# Shaping a minibinder against SufU

A glutamate near the N-terminus of SufU lies among nonpolar and charged side chains of a 64-residue minibinder, which both cover it and pair with its charge. The target is the Fe-S cluster assembly sulfur transfer protein SufU from Pseudostreptobacillus hongkongensis. All structures and binding effects described here are computed, not measured.

Target sequence: MNLEKLYQQTILEYNRSDLKKEIDDPTDVERGHNPSCGDDLSLVLKIDGNKIVDASFLGNGCAISTASSAILVELIKDKDVDFAKKLVTAFFKMMKSESLTEDERNILGNSEILEITKDMPARIKCSTLSWHSLKVILEKY

Starting binder: DEYRLAMRIARRLLRLMERFAEEAGGEEAEEEAERREEHKEEILEFFRERFGVSPEETEAELAA

Predicted starting complex, target first:
């Protein structure tokens, strides 16, 4: 067992769940597509006022992009838009190896698992796919 | 650091597996619980070898 194997086992366990679902009357759908690896995942949100009342993802992705999307939706569901904006900012700072405030570290939660991919060129696109989609959606609010 | 990241990943893995065992029924729940226990044993050995932390201390941190 080493850190990479522990990470891989965790990714596999995320993929065993039926994590994809449709959302009734979504307010936002943003497709994430990586032609290099064939990932094609859509982030689906229902935002009511300033609150993300439901979140999911649909489509086909590799194990890493699926797990990353699951972590993302878990973190933002029932949170307000301002929290989600702070989360996206903190996440991309982490992936770029930029310094994080203590508040930013606390916000990241389970997304810190994805930090291990920041130095893996083939994997980083998969781990950030739905986070880019979230960033695009949040620009509207 | 590596210890903090490893502990976060290990906690999340075991909690995901616990949820699967709770959602499963009968024989499947027993199989999932066995899988979780096997992973937990490997995690305890990893923390002992890599970080010098006793299995008892690691188990306490995983439960926190």
């Amino acid at each position: 067992m080493n850190l990479e194997k522990l990470y891989q086992q965790t990714i596999l366990e995320y993929n065993r769940s039926d994590l994809k679902k449709e959302i009734d009357d979504p307010t936002d759908v943003e497709r994430g597509h990586n032609p290099s690896c064939g990932d094609d995942l859509s982030l689906v949100l229902k935002i009511d006022g300033n609150k993300i009342v439901d979140a999911s993802f649909l489509g086909n992705g590799c194990a890493i992009s699926t797990a990353s999307s699951a972590i993302l939706v878990e973190l933002i569901k029932d949170k307000d838009v301002d929290f989600a904006k702070k989360l996206v900012t903190a996440f991309f700072k982490m992936m770029k190896s930029e310094s994080l405030t203590e508040d930013e570290r606390n916000i990241l939660g389970n997304s810190e698992i994805l930090e291990i991919t920041k130095d893996m060129p083939a994997r980083i696109k998969c781990s950030t796919l739905s986070w880019h989609s979230l960033k695009v959606i949040l620009e509207k609010y | 650091d590596e210890y903090r990241l490893a502990m976060r990943i290990a906690r999340r893995l075991l909690r995901l597996m616990e949820r699967f065992a709770e959602e499963a029924g009968g024989e499947e729940a027993e199989e999932e619980a066995e899988r979780r226990e096997e992973h937990k044993e490997e995690i305890l050995e990893f923390f002992r070898e890599r970080f010098g932390v006793s299995p008892e201390e690691t188990e306490a941190e995983l439960a926190a």

The binder's first helix lies along the target from Leu6 to Ser17, passing that glutamate, Glu13, and also reaches Glu74 and the stretch from Gly109 to Ile113. Its second helix spans from target Arg16 to the target's N-terminus. Each variant is made from the best binder so far, called the template.

## The surface around target Glu13

With R19Q, R35E and F46N in place, the target is predicted to be engaged less well than by the template. Binder position 35 trades a salt bridge to target Glu13 for a nearby like charge, and Asn46 keeps target Met1 but loses Asn2. Either could contribute, while position 19 makes no lasting contact.

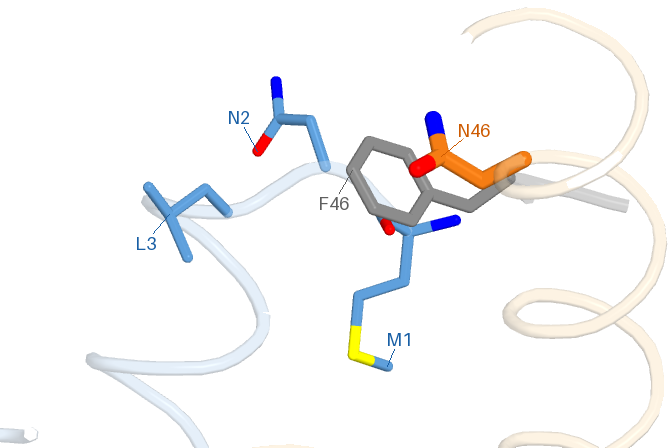
F46N beside target Met1, Asn2 and Leu3, with the old side chain gray, the new one orange and the target blue. In every panel, a dashed line is a polar contact in that particular model; the text counts only contacts that most of the models share.

The combination L13Y, R35Q and E42V is modelled as strongly affinity-reducing, and no reliable bound arrangement emerges. In the template, Leu13 rests against target Gln9, Thr10 and Glu13, where tyrosine may be too bulky, although the residues contacting target Glu13 and Met1 from the second helix change too.

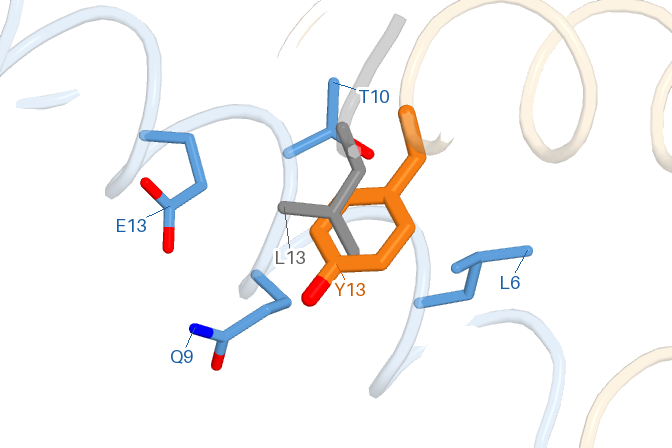
L13Y with target Leu6, Gln9, Thr10 and Glu13.

When L16F, R19Y and F20L are applied, binding should weaken greatly. The template's Leu16 and Phe20 together cover target Glu13, Tyr14, Arg16 and Ser17. Swapping them may spoil the fit despite preserving hydrophobicity, but the variant's placement is too uncertain to tell.

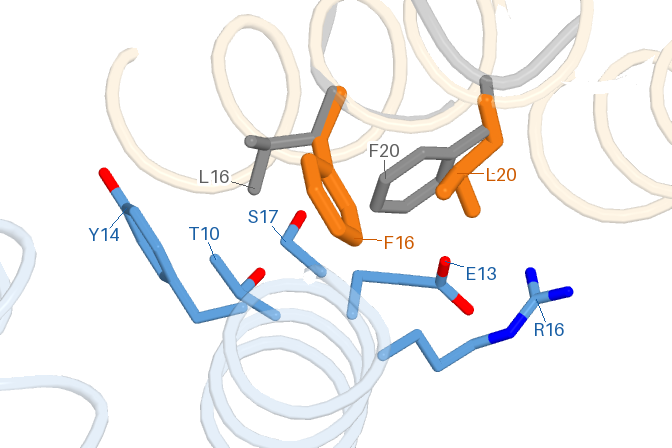
L16F and F20L, laid onto the template's pose, near target Glu13, Tyr14, Arg16 and Ser17.

Following R12K, L13Y and E42Q, the binder is expected to hold far less tightly, again without a dependable pose. The template's Arg12 hydrogen-bonds to target Tyr14 and pairs with Glu74. Lysine keeps the charge but lacks the branched guanidinium group suited to serving two partners. The recurring tyrosine at position 13 is equally suspect.

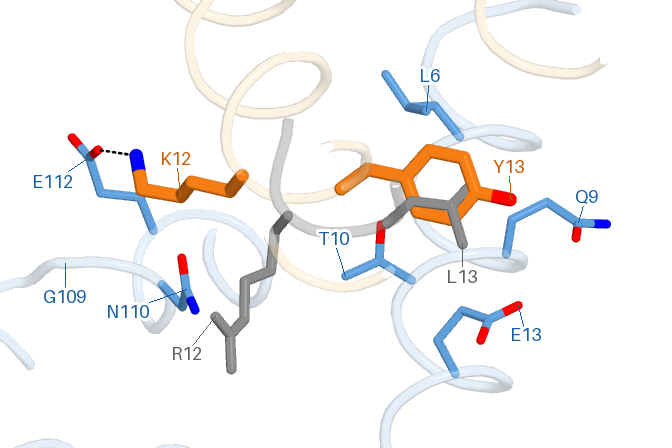
R12K and L13Y with target residues including Thr10, Glu13 and Asn110.

With L16N, F20H and R35S in place, predicted engagement is about the same, and the template is retained. Asn16 only grazes the target and Ser35 gives up the salt bridge, but His20 hydrogen-bonds to target Glu13 and Ser17. The new polar contacts may offset those losses.

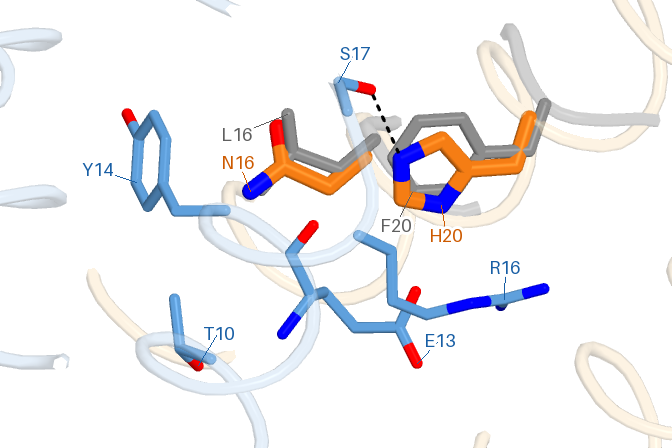
F20H and L16N with target Thr10, Glu13, Tyr14, Arg16 and Ser17.

## The target's N-terminus and Arg16

The variant carrying F20K, E38R and F46L is computed to be strongly affinity-enhancing and becomes the template. Binder Lys20 hydrogen-bonds to the backbone of target Arg16 despite their like charges, while Leu46 adds target Leu6 to its contacts with Met1 and Asn2. Binder Arg38 makes no lasting contact. Elsewhere, binder Glu2 gains target Leu3, and binder Leu5 gains target Tyr7 and Glu112. This suggests better seating at both ends, though no single mutation can be credited.

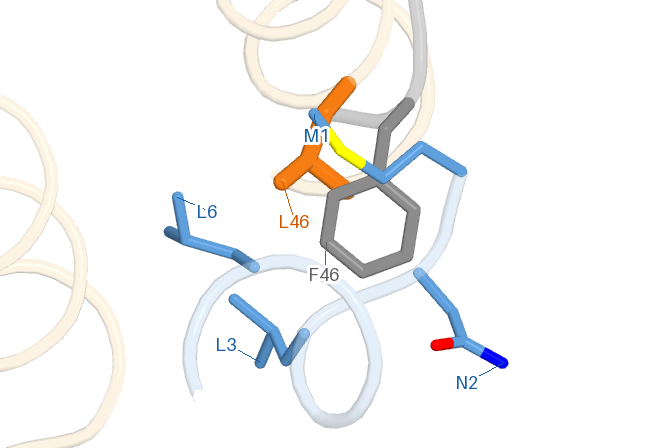
F46L with target Met1, Asn2, Leu3 and Leu6.

When K20I and L46M are applied, binding should weaken sharply. The isoleucine side chain cannot hydrogen-bond to target Arg16, methionine loses target Leu6, and the contacts just gained by binder Glu2 and Leu5 disappear. Arg38 is still present, which points to position 20, position 46 or both as important.

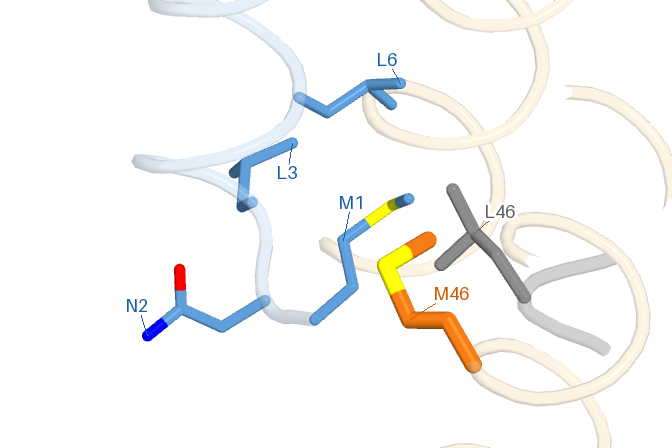
L46M with target Met1, Asn2, Leu3 and Leu6.

## The face around target Tyr7 and Tyr14

Following I9A, H39T and L46F, the binder is predicted to hold about as tightly as the template, which stays. Binder Ala9 gives up target Thr10, Asn110 and Ile113 while gaining Leu6, and binder Thr39 loses a hydrogen bond to target Gln9. A new salt bridge from binder Arg4 to target Glu112 may compensate, but bulk at position 9 appears dispensable.

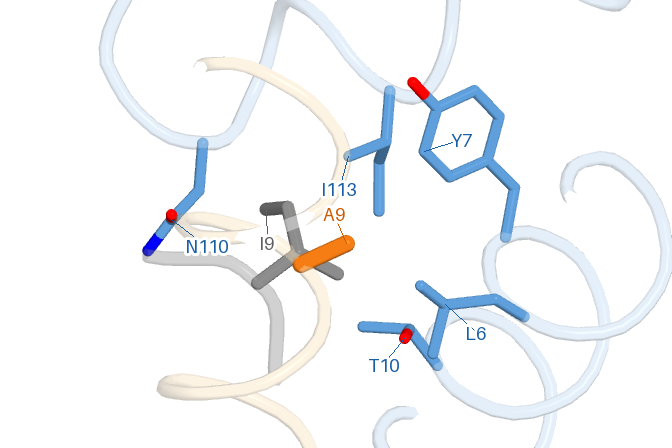
I9A with target Leu6, Tyr7, Thr10, Asn110 and Ile113.

With M7F and R48K in place, modelled engagement is far poorer. Neither position steadily touches the target before or after, so direct contacts do not explain the result. Binder Arg8 does lose its hydrogen bond to the backbone of target Gly109, suggesting an indirect shift.

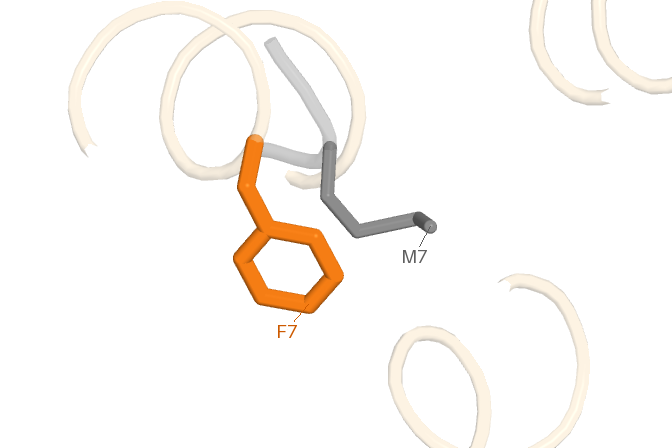
M7F, with no target residue close enough to be drawn.

Together, E2Q, R12A and L13V are predicted to reduce affinity. Binder Gln2 releases target Leu3, and the shorter Val13 no longer reaches target Gln9. Alanine cannot reproduce the arginine's bonds to target Tyr14 and Glu74. Binder Arg19 takes over the Glu74 salt bridge, apparently without making up the deficit.

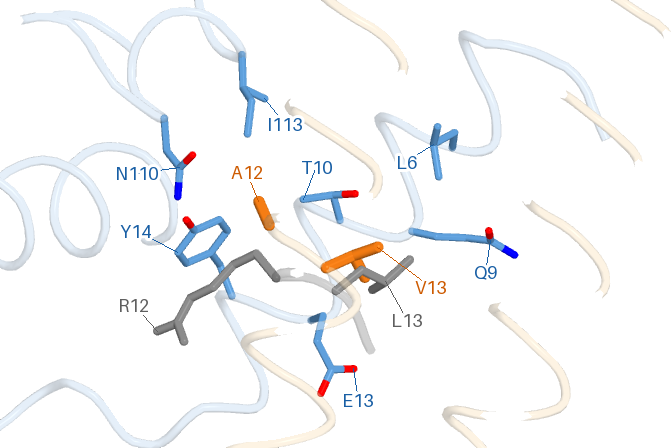
L13V and R12A with target residues including Gln9, Thr10, Glu13 and Tyr14.

When R12F and E42K are applied, association should weaken greatly, and the complex cannot be placed with confidence. Phenylalanine offers neither of the polar bonds that binder Arg12 makes, while position 42 reverses its charge beside target Met1. Their effects cannot be separated.

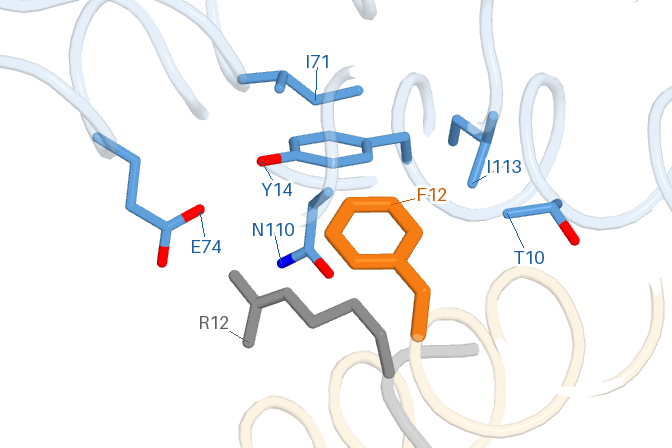
R12F with target residues including Tyr14, Ile71 and Glu74.

## The rims at target Leu3 and Arg16

Following A6I and R50V, the binder is expected to hold far less tightly, with no trustworthy pose. The template's Ala6 just brushes target Leu3, Leu6 and Tyr7, so isoleucine may crowd that space. Valine may also be too short to replace binder Arg50 against target Leu3.

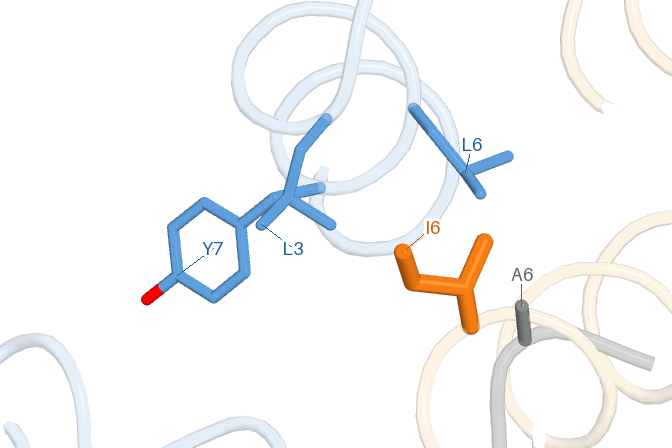
A6I with target Leu3, Leu6 and Tyr7.

With E2I, E32D and E42R in place, predicted engagement is much worse. The three positions keep their respective target partners, Leu3, Arg16 and Met1, so their own contacts explain little. Binder Leu5 loses target Tyr7 and Glu112, however, and binder Ile9 loses target Asn110, which may reflect altered seating.

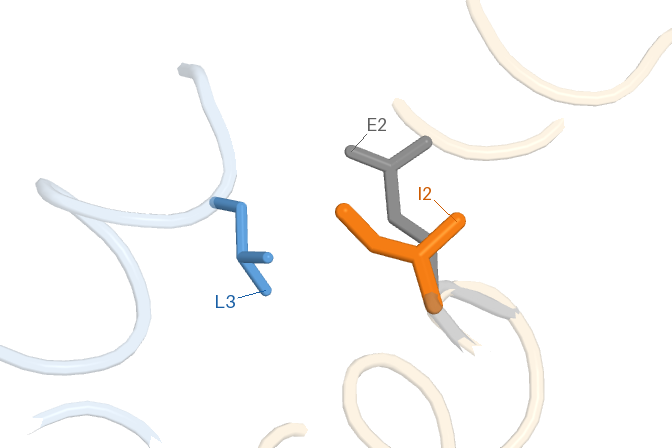
E2I beside target Leu3, with the old binder laid onto the new pose.

The pair E32W and E42D is modelled as strongly affinity-reducing. Tryptophan lies against target Arg16 and Ser17 but forfeits the salt bridge, while aspartate still meets target Met1. Binder Arg8 again loses target Gly109, so the cost may extend well beyond the mutated sites.

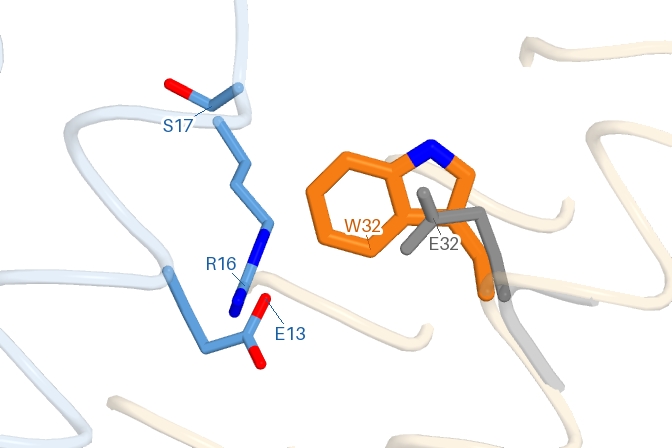
E32W near target Glu13, Arg16 and Ser17, with the old binder laid onto the new pose.

## The patch at target Leu6 and Thr10

When A10L, M17Q and R35L are applied, binding should weaken. Binder Leu10 adds packing against target Leu6 and Tyr7, and binder Gln17 still meets target Glu13. The lost salt bridge from position 35 to that glutamate, together with the lost hydrogen bond from binder Arg8, may outweigh the added packing.

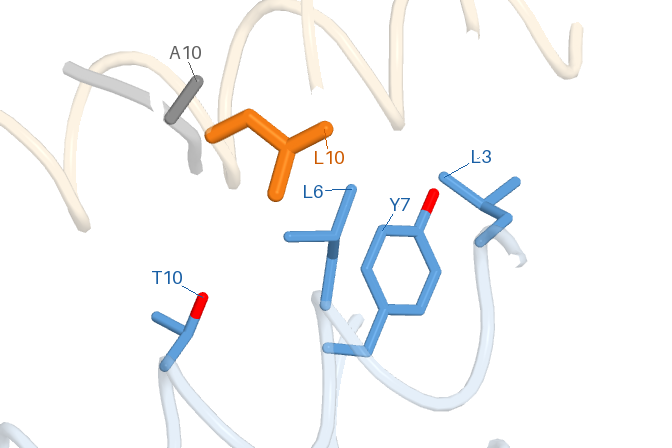
A10L with target Leu3, Leu6, Tyr7 and Thr10.

Following I9S and H39T, the binder is predicted to hold more tightly and becomes the template. Binder Ser9 gives up target Asn110 and Ile113 but sits against Leu6 and Tyr7 and hydrogen-bonds to Thr10, while binder Arg8 picks up target Asn110. Threonine at position 39 again loses the bond to target Gln9. The serine hydroxyl is a plausible source of the gain, since the earlier alanine variant with H39T was neutral, although that variant also carried L46F.

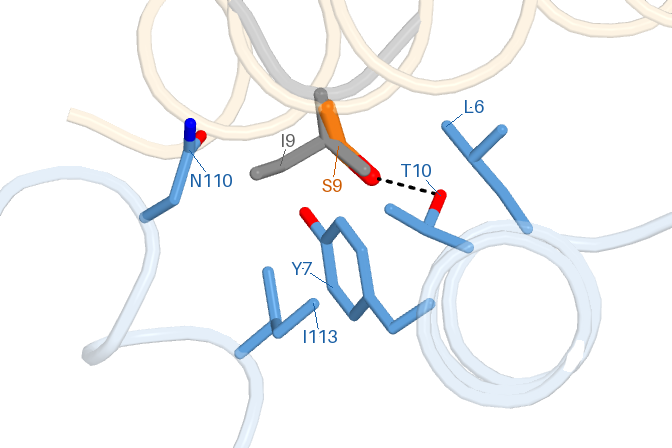
I9S with target Leu6, Tyr7, Thr10, Asn110 and Ile113.

## The binder's periphery and central face

With A60R and A64Q in place, computed engagement is essentially unchanged, and the template is kept. Both positions lie near the binder's C-terminus and make no lasting target contact in either form.

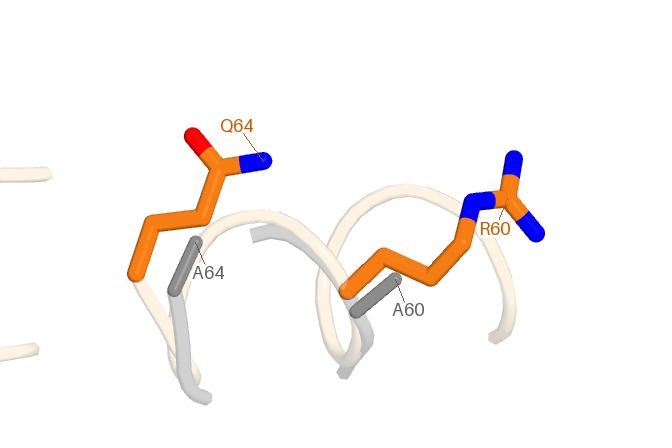
A60R and A64Q, with no target residue close enough to be drawn.

The combination R8E, L13W and L46Y is predicted to reduce affinity greatly and yields no reliable complex. It reverses the charge of the residue bonded to target Gly109 and replaces two interface leucines with larger aromatics. Any of these could disturb the fit.

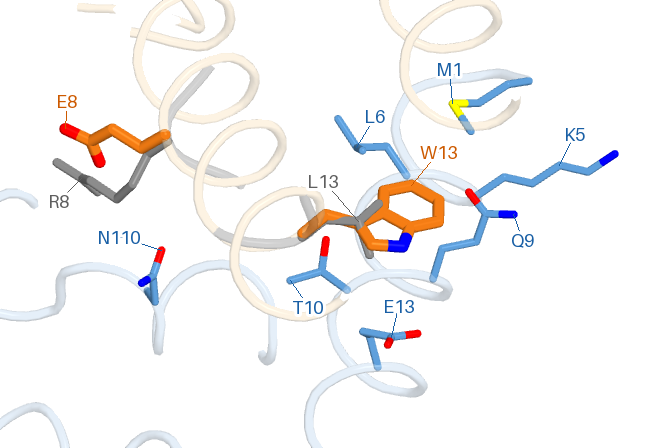
L13W and R8E, laid onto the template's pose, with target residues including Gln9, Thr10, Glu13 and Asn110.

## The interface as a whole

The best design carries I9S, F20K, E38R, H39T and F46L. It is predicted to bind far better than the starting binder, and its interface is modelled with confidence.

Final binder: DEYRLAMRSARRLLRLMERKAEEAGGEEAEEEAERRERTKEEILELFRERFGVSPEETEAELAA

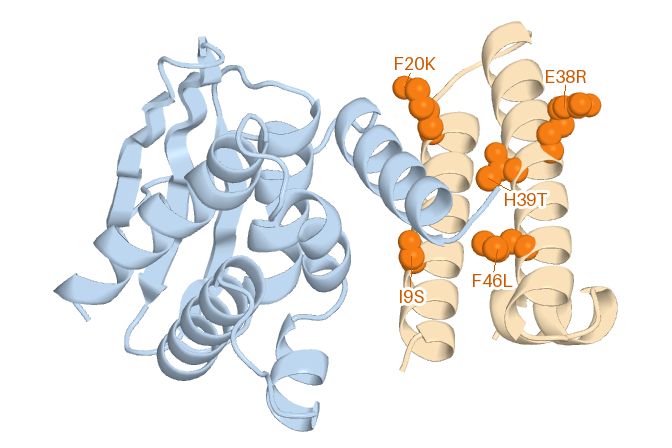
The final complex, with the target pale blue, the binder pale orange and side chains that differ from the start as orange spheres.

The predictions favor a first helix anchored by two arginines, with Arg8 bonding to the backbone of target Gly109 and Arg12 joining target Tyr14 and Glu74. They favor a small hydroxyl side chain at position 9 facing target Thr10, leucines at 13 and 16 against the target helix, and a hydrogen-bond donor such as lysine at 20. On the second helix, the preferred arrangement has Glu32 and Arg35 complementing target Arg16 and Glu13, with binder Glu42 and Leu46 at the target's N-terminus.

The same predictions argue against aromatics at binder position 13, replacing Arg12 or Glu42, and placing an acid at 35 opposite target Glu13. Added hydrophobic bulk does not appear to repay the loss of polar anchors. Because every variant combines mutations, these preferences remain inferences about individual positions.